# Residue replacements in a minibinder for an isochorismatase family protein

The target is an isochorismatase family protein from Micrococcales.

Target sequence: MTMHLEAPAALIVVDLQSATLASPFASPADDVVDVAAALVDAFHAHESVVVFAASTGTPRGQNAYGSEPRVFLPDHRVLAPALDVRESDVIVERAALSAFAGTDLAETLHDDGVTTVVVVGVATSFGVESTVRSAYDLGFHVVVASDAVTDLRAESNTHALTAVFPAIARVASSGDIVEALGRD

Starting binder: MSEERKKELREKYSEEEIEEAIERVEIVIENLKKIGIKVQSDEQLIQLASIDAPPEAIELGLEILKER

Predicted complex (target, then binder):
């Protein structure tokens, strides 16, 4: 079965930045960065939209842990160099889980005629999932690259990929996504 | 952290939770070294290690790690 990406497609890279790369993910964050970078290269080569979402911290809402809202220091907001961010790429910054929350991302993608978003990054059940759910609610076709996400707990990653994303998105390997992008 | 606070937290969290907290801090320190970011404060370590965990448990883990 050949996967199809409804064109125009955009890549959304969630929170692959210095602060999150230090976090104790269940699988090596470097592996996620490497796969994401390959997808970025493919999207650049096809002149497709690439979006980098960076977290500036957490929202003000209380949680069960009693955590104070976080504000990331400037050297913690640096996107991973391997991503090869270009001047033409879209960068959104937010103190939220979703790349869409409090940003102009939806308007930007609409203005570019984007119908499909491919989502990668960390953490699978936090910024990634929130972004996937937002994109679904907004009417985008959503694809998650299964080898370009990781979570703080392996069980959380597996749950999102097998129990959540299939109901609101398609889940595919980065290799299948690159192949599909090349047919467009 | 005071000895009284340490005792309180050791009663609140299981040995497994405390060992997880220690491990999280160790991973954060190692990852910061790999990406070339200097540790500037205990608060920095706690923030990075406590995304899905109570900060007070992570703080206890950090205190224990310092004693080892």
């Amino acid at each position: 079965m050949t996967m199809h990406l409804e064109a125009p497609a955009a890549l959304i890279v969630v929170d692959l930045q210095s602060a999150t790369l230090a976090s104790p993910f269940a699988s090596p964050a470097d592996d996620v960065v490497d796969v994401a970078a390959a997808l970025v290269d493919a999207f650049h080569a096809h002149e497709s939209v690439v979006v980098f979402a960076a977290s500036t911290g957490t929202p003000r809402g209380q949680n069960a842990y009693g955590s104070e809202p976080r504000v990331f220091l400037p050297d913690h907001r640096v996107l991973a160099p391997a991503l090869d961010v270009r001047e033409s790429d879209v960068i959104v910054e937010r103190a939220a889980l979703s790349a869409f929350a409090g940003t102009d991302l939806a308007e930007t993608l609409h203005d570019d005629g984007v119908t499909t978003v491919v989502v990668v990054g960390v953490a699978t059940s936090f910024g990634v999932e929130s972004t996937v759910r937002s994109a679904y609610d907004l009417g985008f076709h959503v694809v998650v690259a299964s080898d370009a996400v990781t979570d703080l707990r392996a069980e959380s990653n597996t749950h999102a990929l097998t129990a959540v994303f299939p109901a609101i998105a398609r889940v595919a390997s980065s290799g299948d996504i690159v192949e599909a992008l090349g047919r467009d | 952290m005071s000895e009284e606070r340490k005792k309180e937290l050791r009663e609140k969290y299981s040995e497994e939770e405390i060992e997880e907290a220690i491990e999280r801090v160790e991973i954060v320190i190692e990852n910061l070294k790999k990406i070339g970011i200097k540790v500037q404060s205990d608060e920095q370590l706690i923030q990075l290690a406590s995304i899905d965990a109570p900060p007070e448990a992570i703080e206890l883990g950090l205190e224990i790690l310092k004693e080892r």

All structures and changes in binding described here are predictions, not measurements.

## Trial 1: R24H and I27L

How do R24H and I27L, both in binder helix 2, compare with the starting design, the first reference?

Result: The variant is inferior by the score and is dropped. Binder R24 and I27 both rest against target P24, with R24 also near the like charge of target R153. The variant cannot be placed reliably, so its contacts are unknown and neither replacement can be singled out.

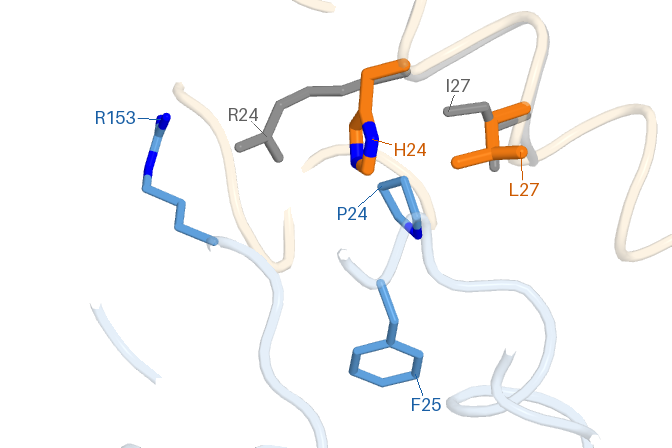
R24H and I27L overlaid on the reference pose near target P24, F25 and R153, with old side chains gray, new ones orange and target residues blue. Only one of the repeated predictions is pictured each time, with dashes for its possible hydrogen bonds; a bond that most other predictions lack is treated as absent in the text.

## Trial 2: Q44F

What happens when Q44F puts an aromatic ring in binder helix 3?

Result: The modelled interaction gets stronger, and this design becomes the reference. Glutamine hydrogen-bonds to target H76, whereas phenylalanine packs against it, plausibly a good match between two rings. Elsewhere, binder V28 gains contact with target P24, and binder I35 with target L21 and A22, which may also contribute.

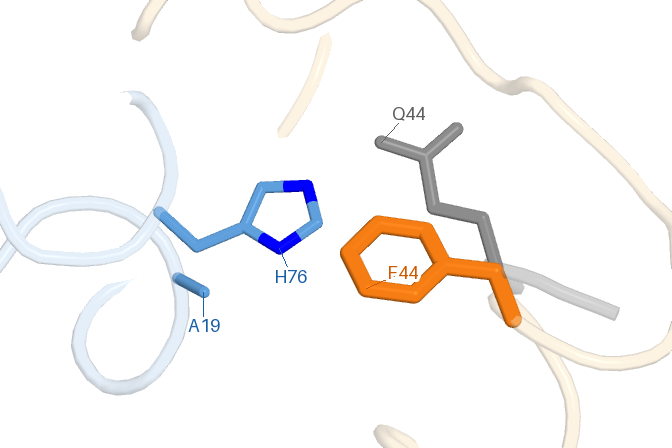
Q44F with target A19 and H76.

## Trial 3: I51G

What does removing a side chain with I51G do in the loop after binder helix 3?

Result: This variant is superior by the score, so I51G joins Q44F in the reference. Isoleucine lies against target R70, F126 and L152, while glycine only grazes L152. Binder P55 also loses contact with target S67. These losses do not explain the gain; perhaps glycine lets the loop settle with less strain.

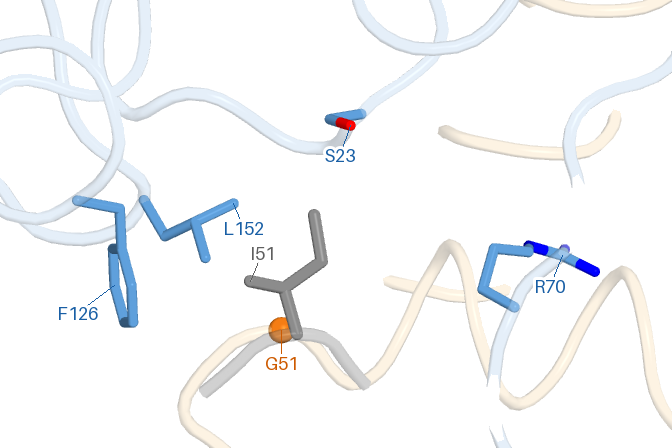
I51G with target S23, R70, F126 and L152.

## Trial 4: A49G

How does the design respond to A49G in binder helix 3?

Result: The modelled interaction gets much weaker, and the reference stays. Alanine just brushes target P24, and glycine makes no lasting contact. The binder shifts, gaining some contacts but losing the salt bridge from its E20 to target R153 and the packing of its R24 on target P24. Glycine may loosen the helix in this sequence context.

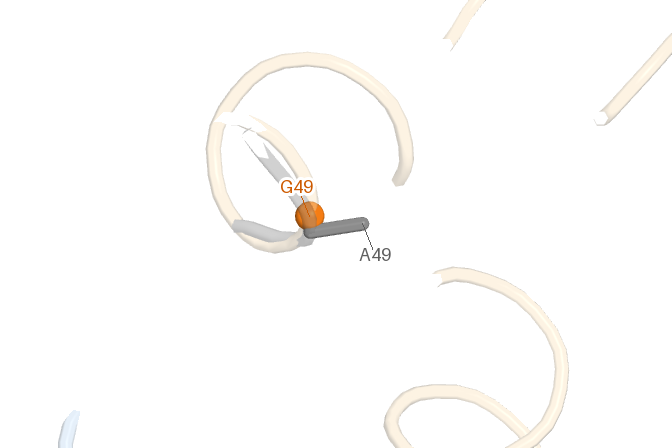
A49G, with the old binder overlaid on the new pose.

## Trial 5: P54Q

What follows from P54Q, in the loop before binder helix 4?

Result: By the score it is far inferior, so proline stays. Both residues pack against target Y65, but binder I35 loses target L21 and A22, and binder I37 loses target A19. Proline's rigid backbone may help position distant parts of the interface.

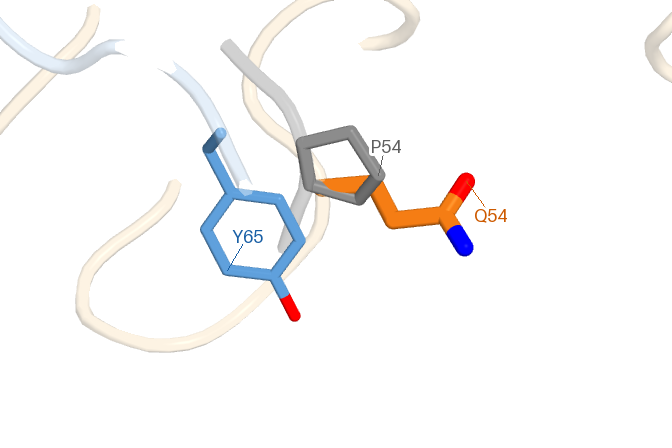
P54Q with target Y65.

## Trial 6: L48K

What is the effect of L48K, which adds a positive charge to binder helix 3?

Result: A much weaker modelled interaction rules it out. Leucine lightly touches target A19, A22, S23, P24 and R70. Lysine packs against target A22 and S23 and hydrogen-bonds to S23 and the A19 backbone, but the binder sits in a different pose. Those bonds may not repay the cost of burying a charge on a largely nonpolar patch.

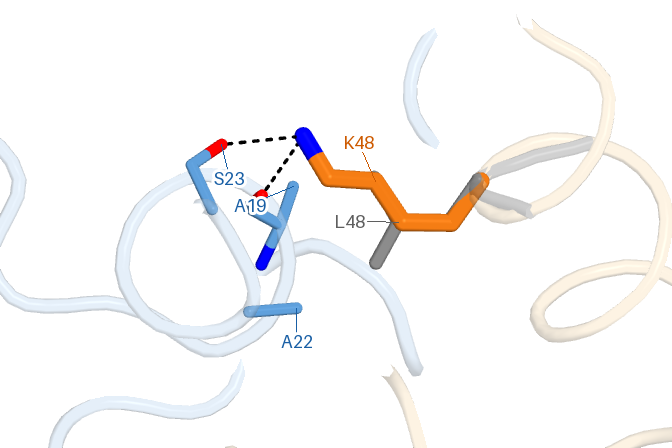
L48K with target A19, A22 and S23, the old binder overlaid on the new pose.

## Trial 7: N31Y

How does a larger side chain, N31Y, fare in binder helix 2?

Result: It is far inferior by the score and is not kept. Asparagine sits against target A22 and hydrogen-bonds to its backbone. Tyrosine contacts target L21 and A22 and bonds to target D30 instead. Binder V28 moves from target P24 to A22, and binder I35 loses target L21 and A22, suggesting that the ring crowds its neighbours.

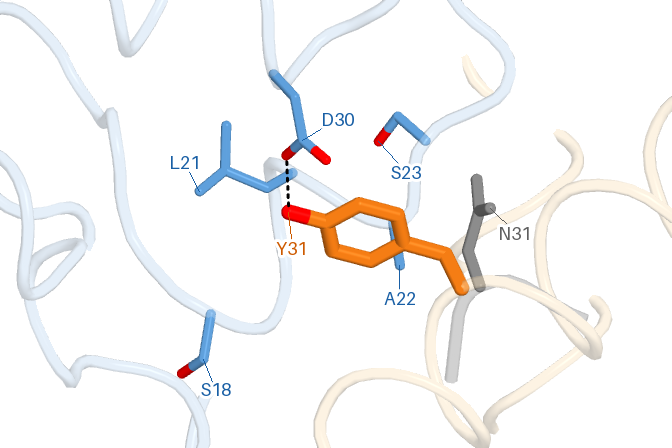
N31Y with target S18, L21, A22, S23 and D30.

## Trial 8: I37F and P54D

What happens when I37F and P54D change two binder loops at once?

Result: The pair is far inferior by the score, leaving the reference unchanged. Binder I37 normally meets target S18, A19 and H76, and binder P54 meets target Y65. No dependable pose emerges for the variant. Added bulk, added charge or the lost proline could each be responsible.

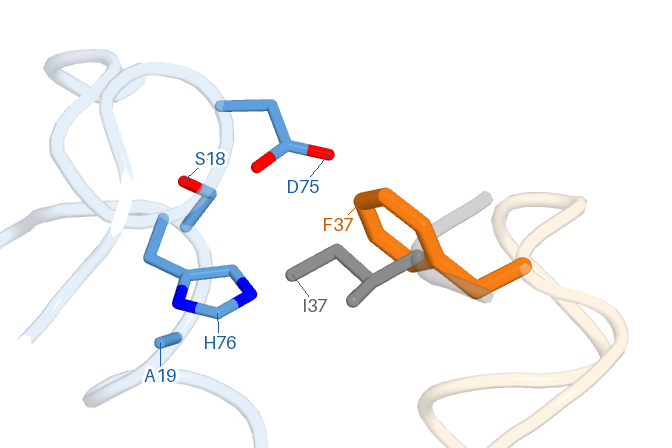
I37F overlaid on the reference pose near target S18, A19, D75 and H76.

## Trial 9: I37P

What does I37P do in the loop after binder helix 2?

Result: The modelled interaction is about the same, and the reference keeps isoleucine. Proline retains the contact with target S18 but gives up those with A19 and H76, which suggests that the latter contribute little from this position.

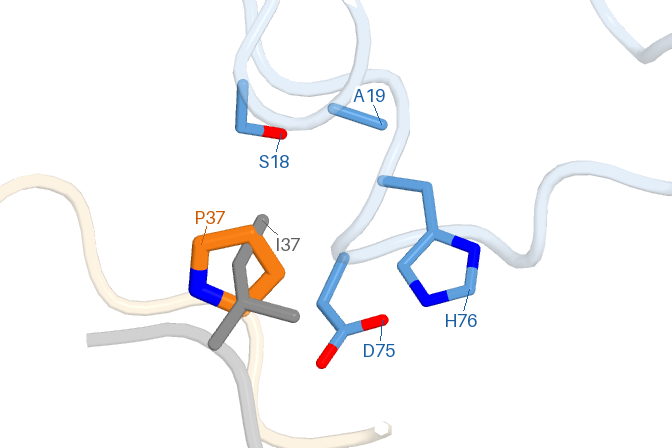
I37P with target S18, A19, D75 and H76.

## Trial 10: Q47S and P55L

How do Q47S in binder helix 3 and P55L in helix 4 fare together?

Result: The modelled interaction becomes much weaker, and both are discarded. Glutamine lies against target R70 and hydrogen-bonds to the backbone of target E68; the shorter serine bonds to target H76 instead. Leucine loses proline's contact with target Y65. The binder shifts, and its E20 no longer pairs with target R153. Either replacement could loosen the hold on the target's Y65 to R70 loop.

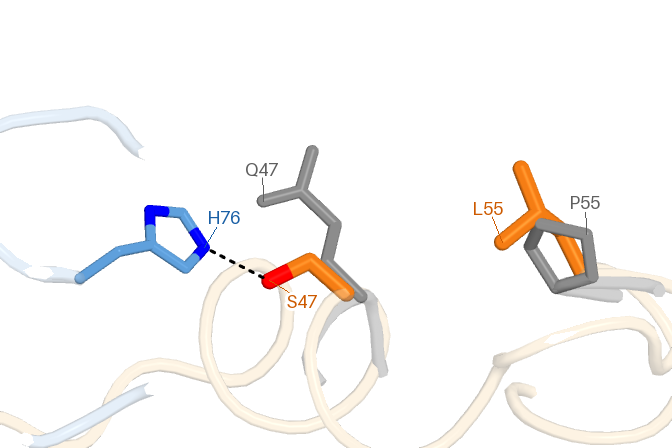
Q47S and P55L with target H76, the old binder overlaid on the new pose.

## Trial 11: R24Y and P55Q

What comes of combining R24Y in binder helix 2 with P55Q in helix 4?

Result: The combination is far inferior by the score and is set aside. Binder R24 and P55 contact target P24 and Y65 respectively, while neither new residue holds a steady contact. The pose shifts, and the salt bridge from binder E20 to target R153 disappears. Removing the like charge near R153 is evidently not enough to offset these changes.

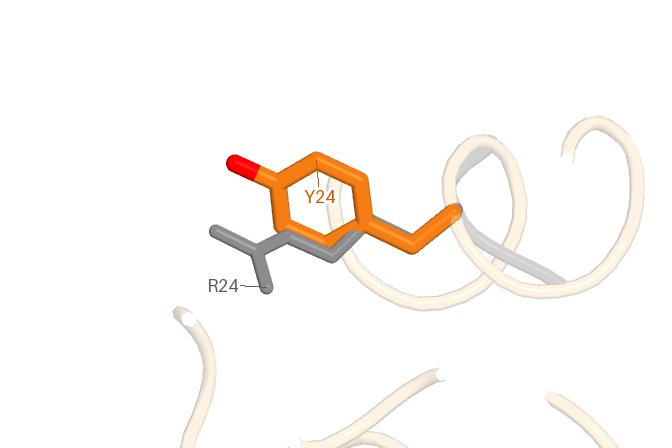
R24Y, with the old binder overlaid on the new pose.

## Trial 12: A57L

What is the effect of A57L in binder helix 4?

Result: By the score the designs are about level, and alanine stays. Neither side chain makes a lasting contact with the target, which probably explains why the added bulk matters little.

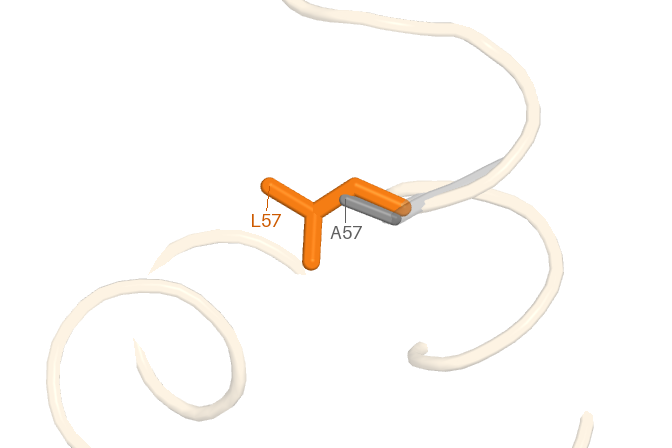
A57L in close-up.

## Trial 13: A53T and P54Q

How does the loop before binder helix 4 respond to A53T together with P54Q?

Result: The modelled interaction gets much weaker, so neither is carried forward. Threonine, like alanine, only skims target Y65 and R153, and glutamine keeps proline's contact with Y65. Binder V28 loses target P24, and binder I35 loses target L21 and A22. P54Q alone also does badly, so it may account for the outcome.

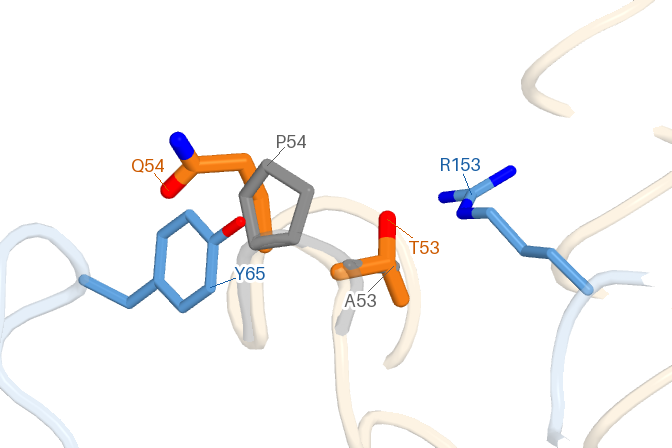
A53T and P54Q with target Y65 and R153.

## Trial 14: I27L and Q40R

What happens with I27L in binder helix 2 and Q40R in the following loop?

Result: This variant is far inferior by the score, and the reference stands. Binder I27 rests on target P24, while binder Q40 grazes target L73 and H76. The variant's placement is too uncertain to assign contacts. I27L also appears in trial 1, hinting that isoleucine's shape matters, but it is never tested alone.

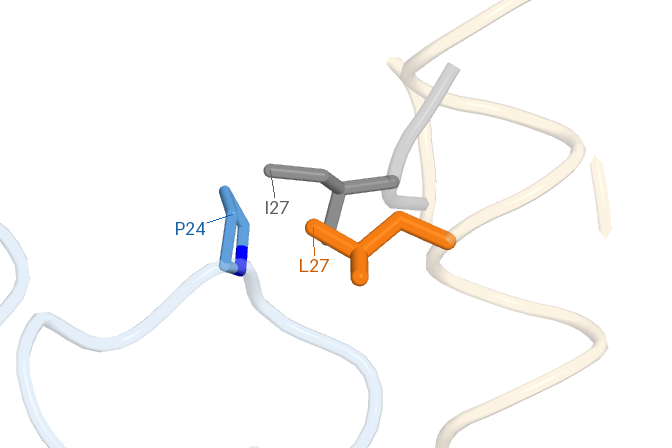
I27L with target P24.

## Trial 15: L32V and A49G

How do two smaller residues, L32V in binder helix 2 and A49G in helix 3, fare together?

Result: The modelled interaction gets stronger, and both enter the reference. Leucine packs against target A22, which valine only brushes. Glycine, like alanine, lightly touches target P24, and binder I37 loses target A19 and H76. The contacts do not explain the gain. Since A49G alone is far inferior on the same reference, L32V changes how it plays out, perhaps by letting the helices settle differently. L32V alone is untested.

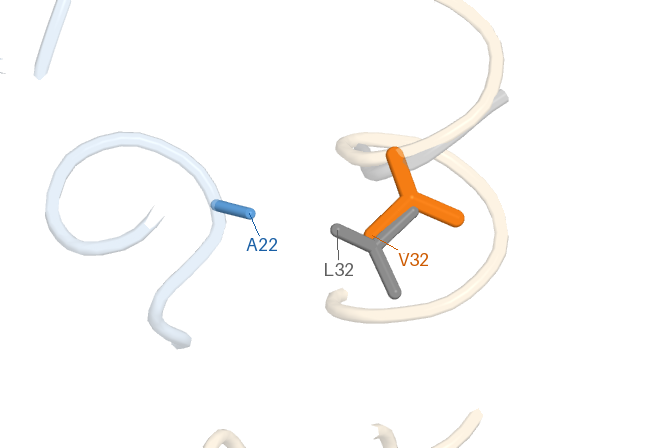
L32V with target A22.

## The final design

The best design carries Q44F, I51G, L32V and A49G, and is far superior to the start by the score, with a confidently predicted interface.

Final binder: MSEERKKELREKYSEEEIEEAIERVEIVIENVKKIGIKVQSDEFLIQLGSGDAPPEAIELGLEILKER

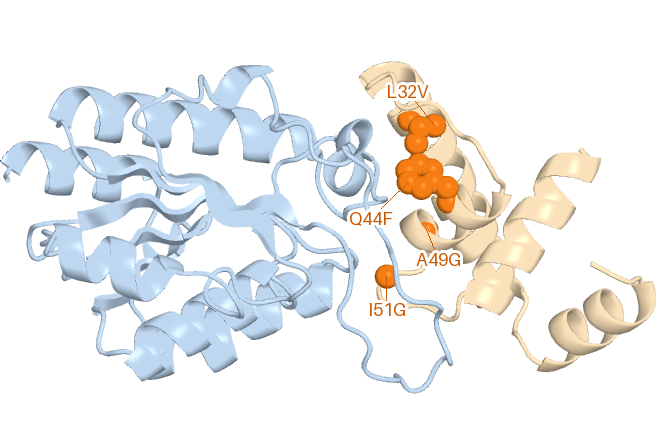
The final complex, with the target pale blue, the binder pale orange and side chains that differ from the start as orange spheres.

## What this target wants from a binder

The predictions favor nonpolar side chains along target S18 to P24, supplied by binder I27, V28, I35, I37 and L48, with compact, polar N31 bonding to the target A22 backbone. They favor an aromatic ring at binder position 44 against target H76.

Charged contacts surround this patch: binder E20 and D52 pair with target R153, and binder K34 with target D30. The favored design also keeps binder R24 on target P24, binder Q47 on target R70, and binder prolines 54 and 55 on target Y65.

Smaller residues can help: the predictions favor glycine at binder position 51, and glycine at 49 when paired with valine at 32. They disfavor that glycine at 49 without the valine, lysine at 48, tyrosine at 31, and every tested variant that replaces proline 54 or 55.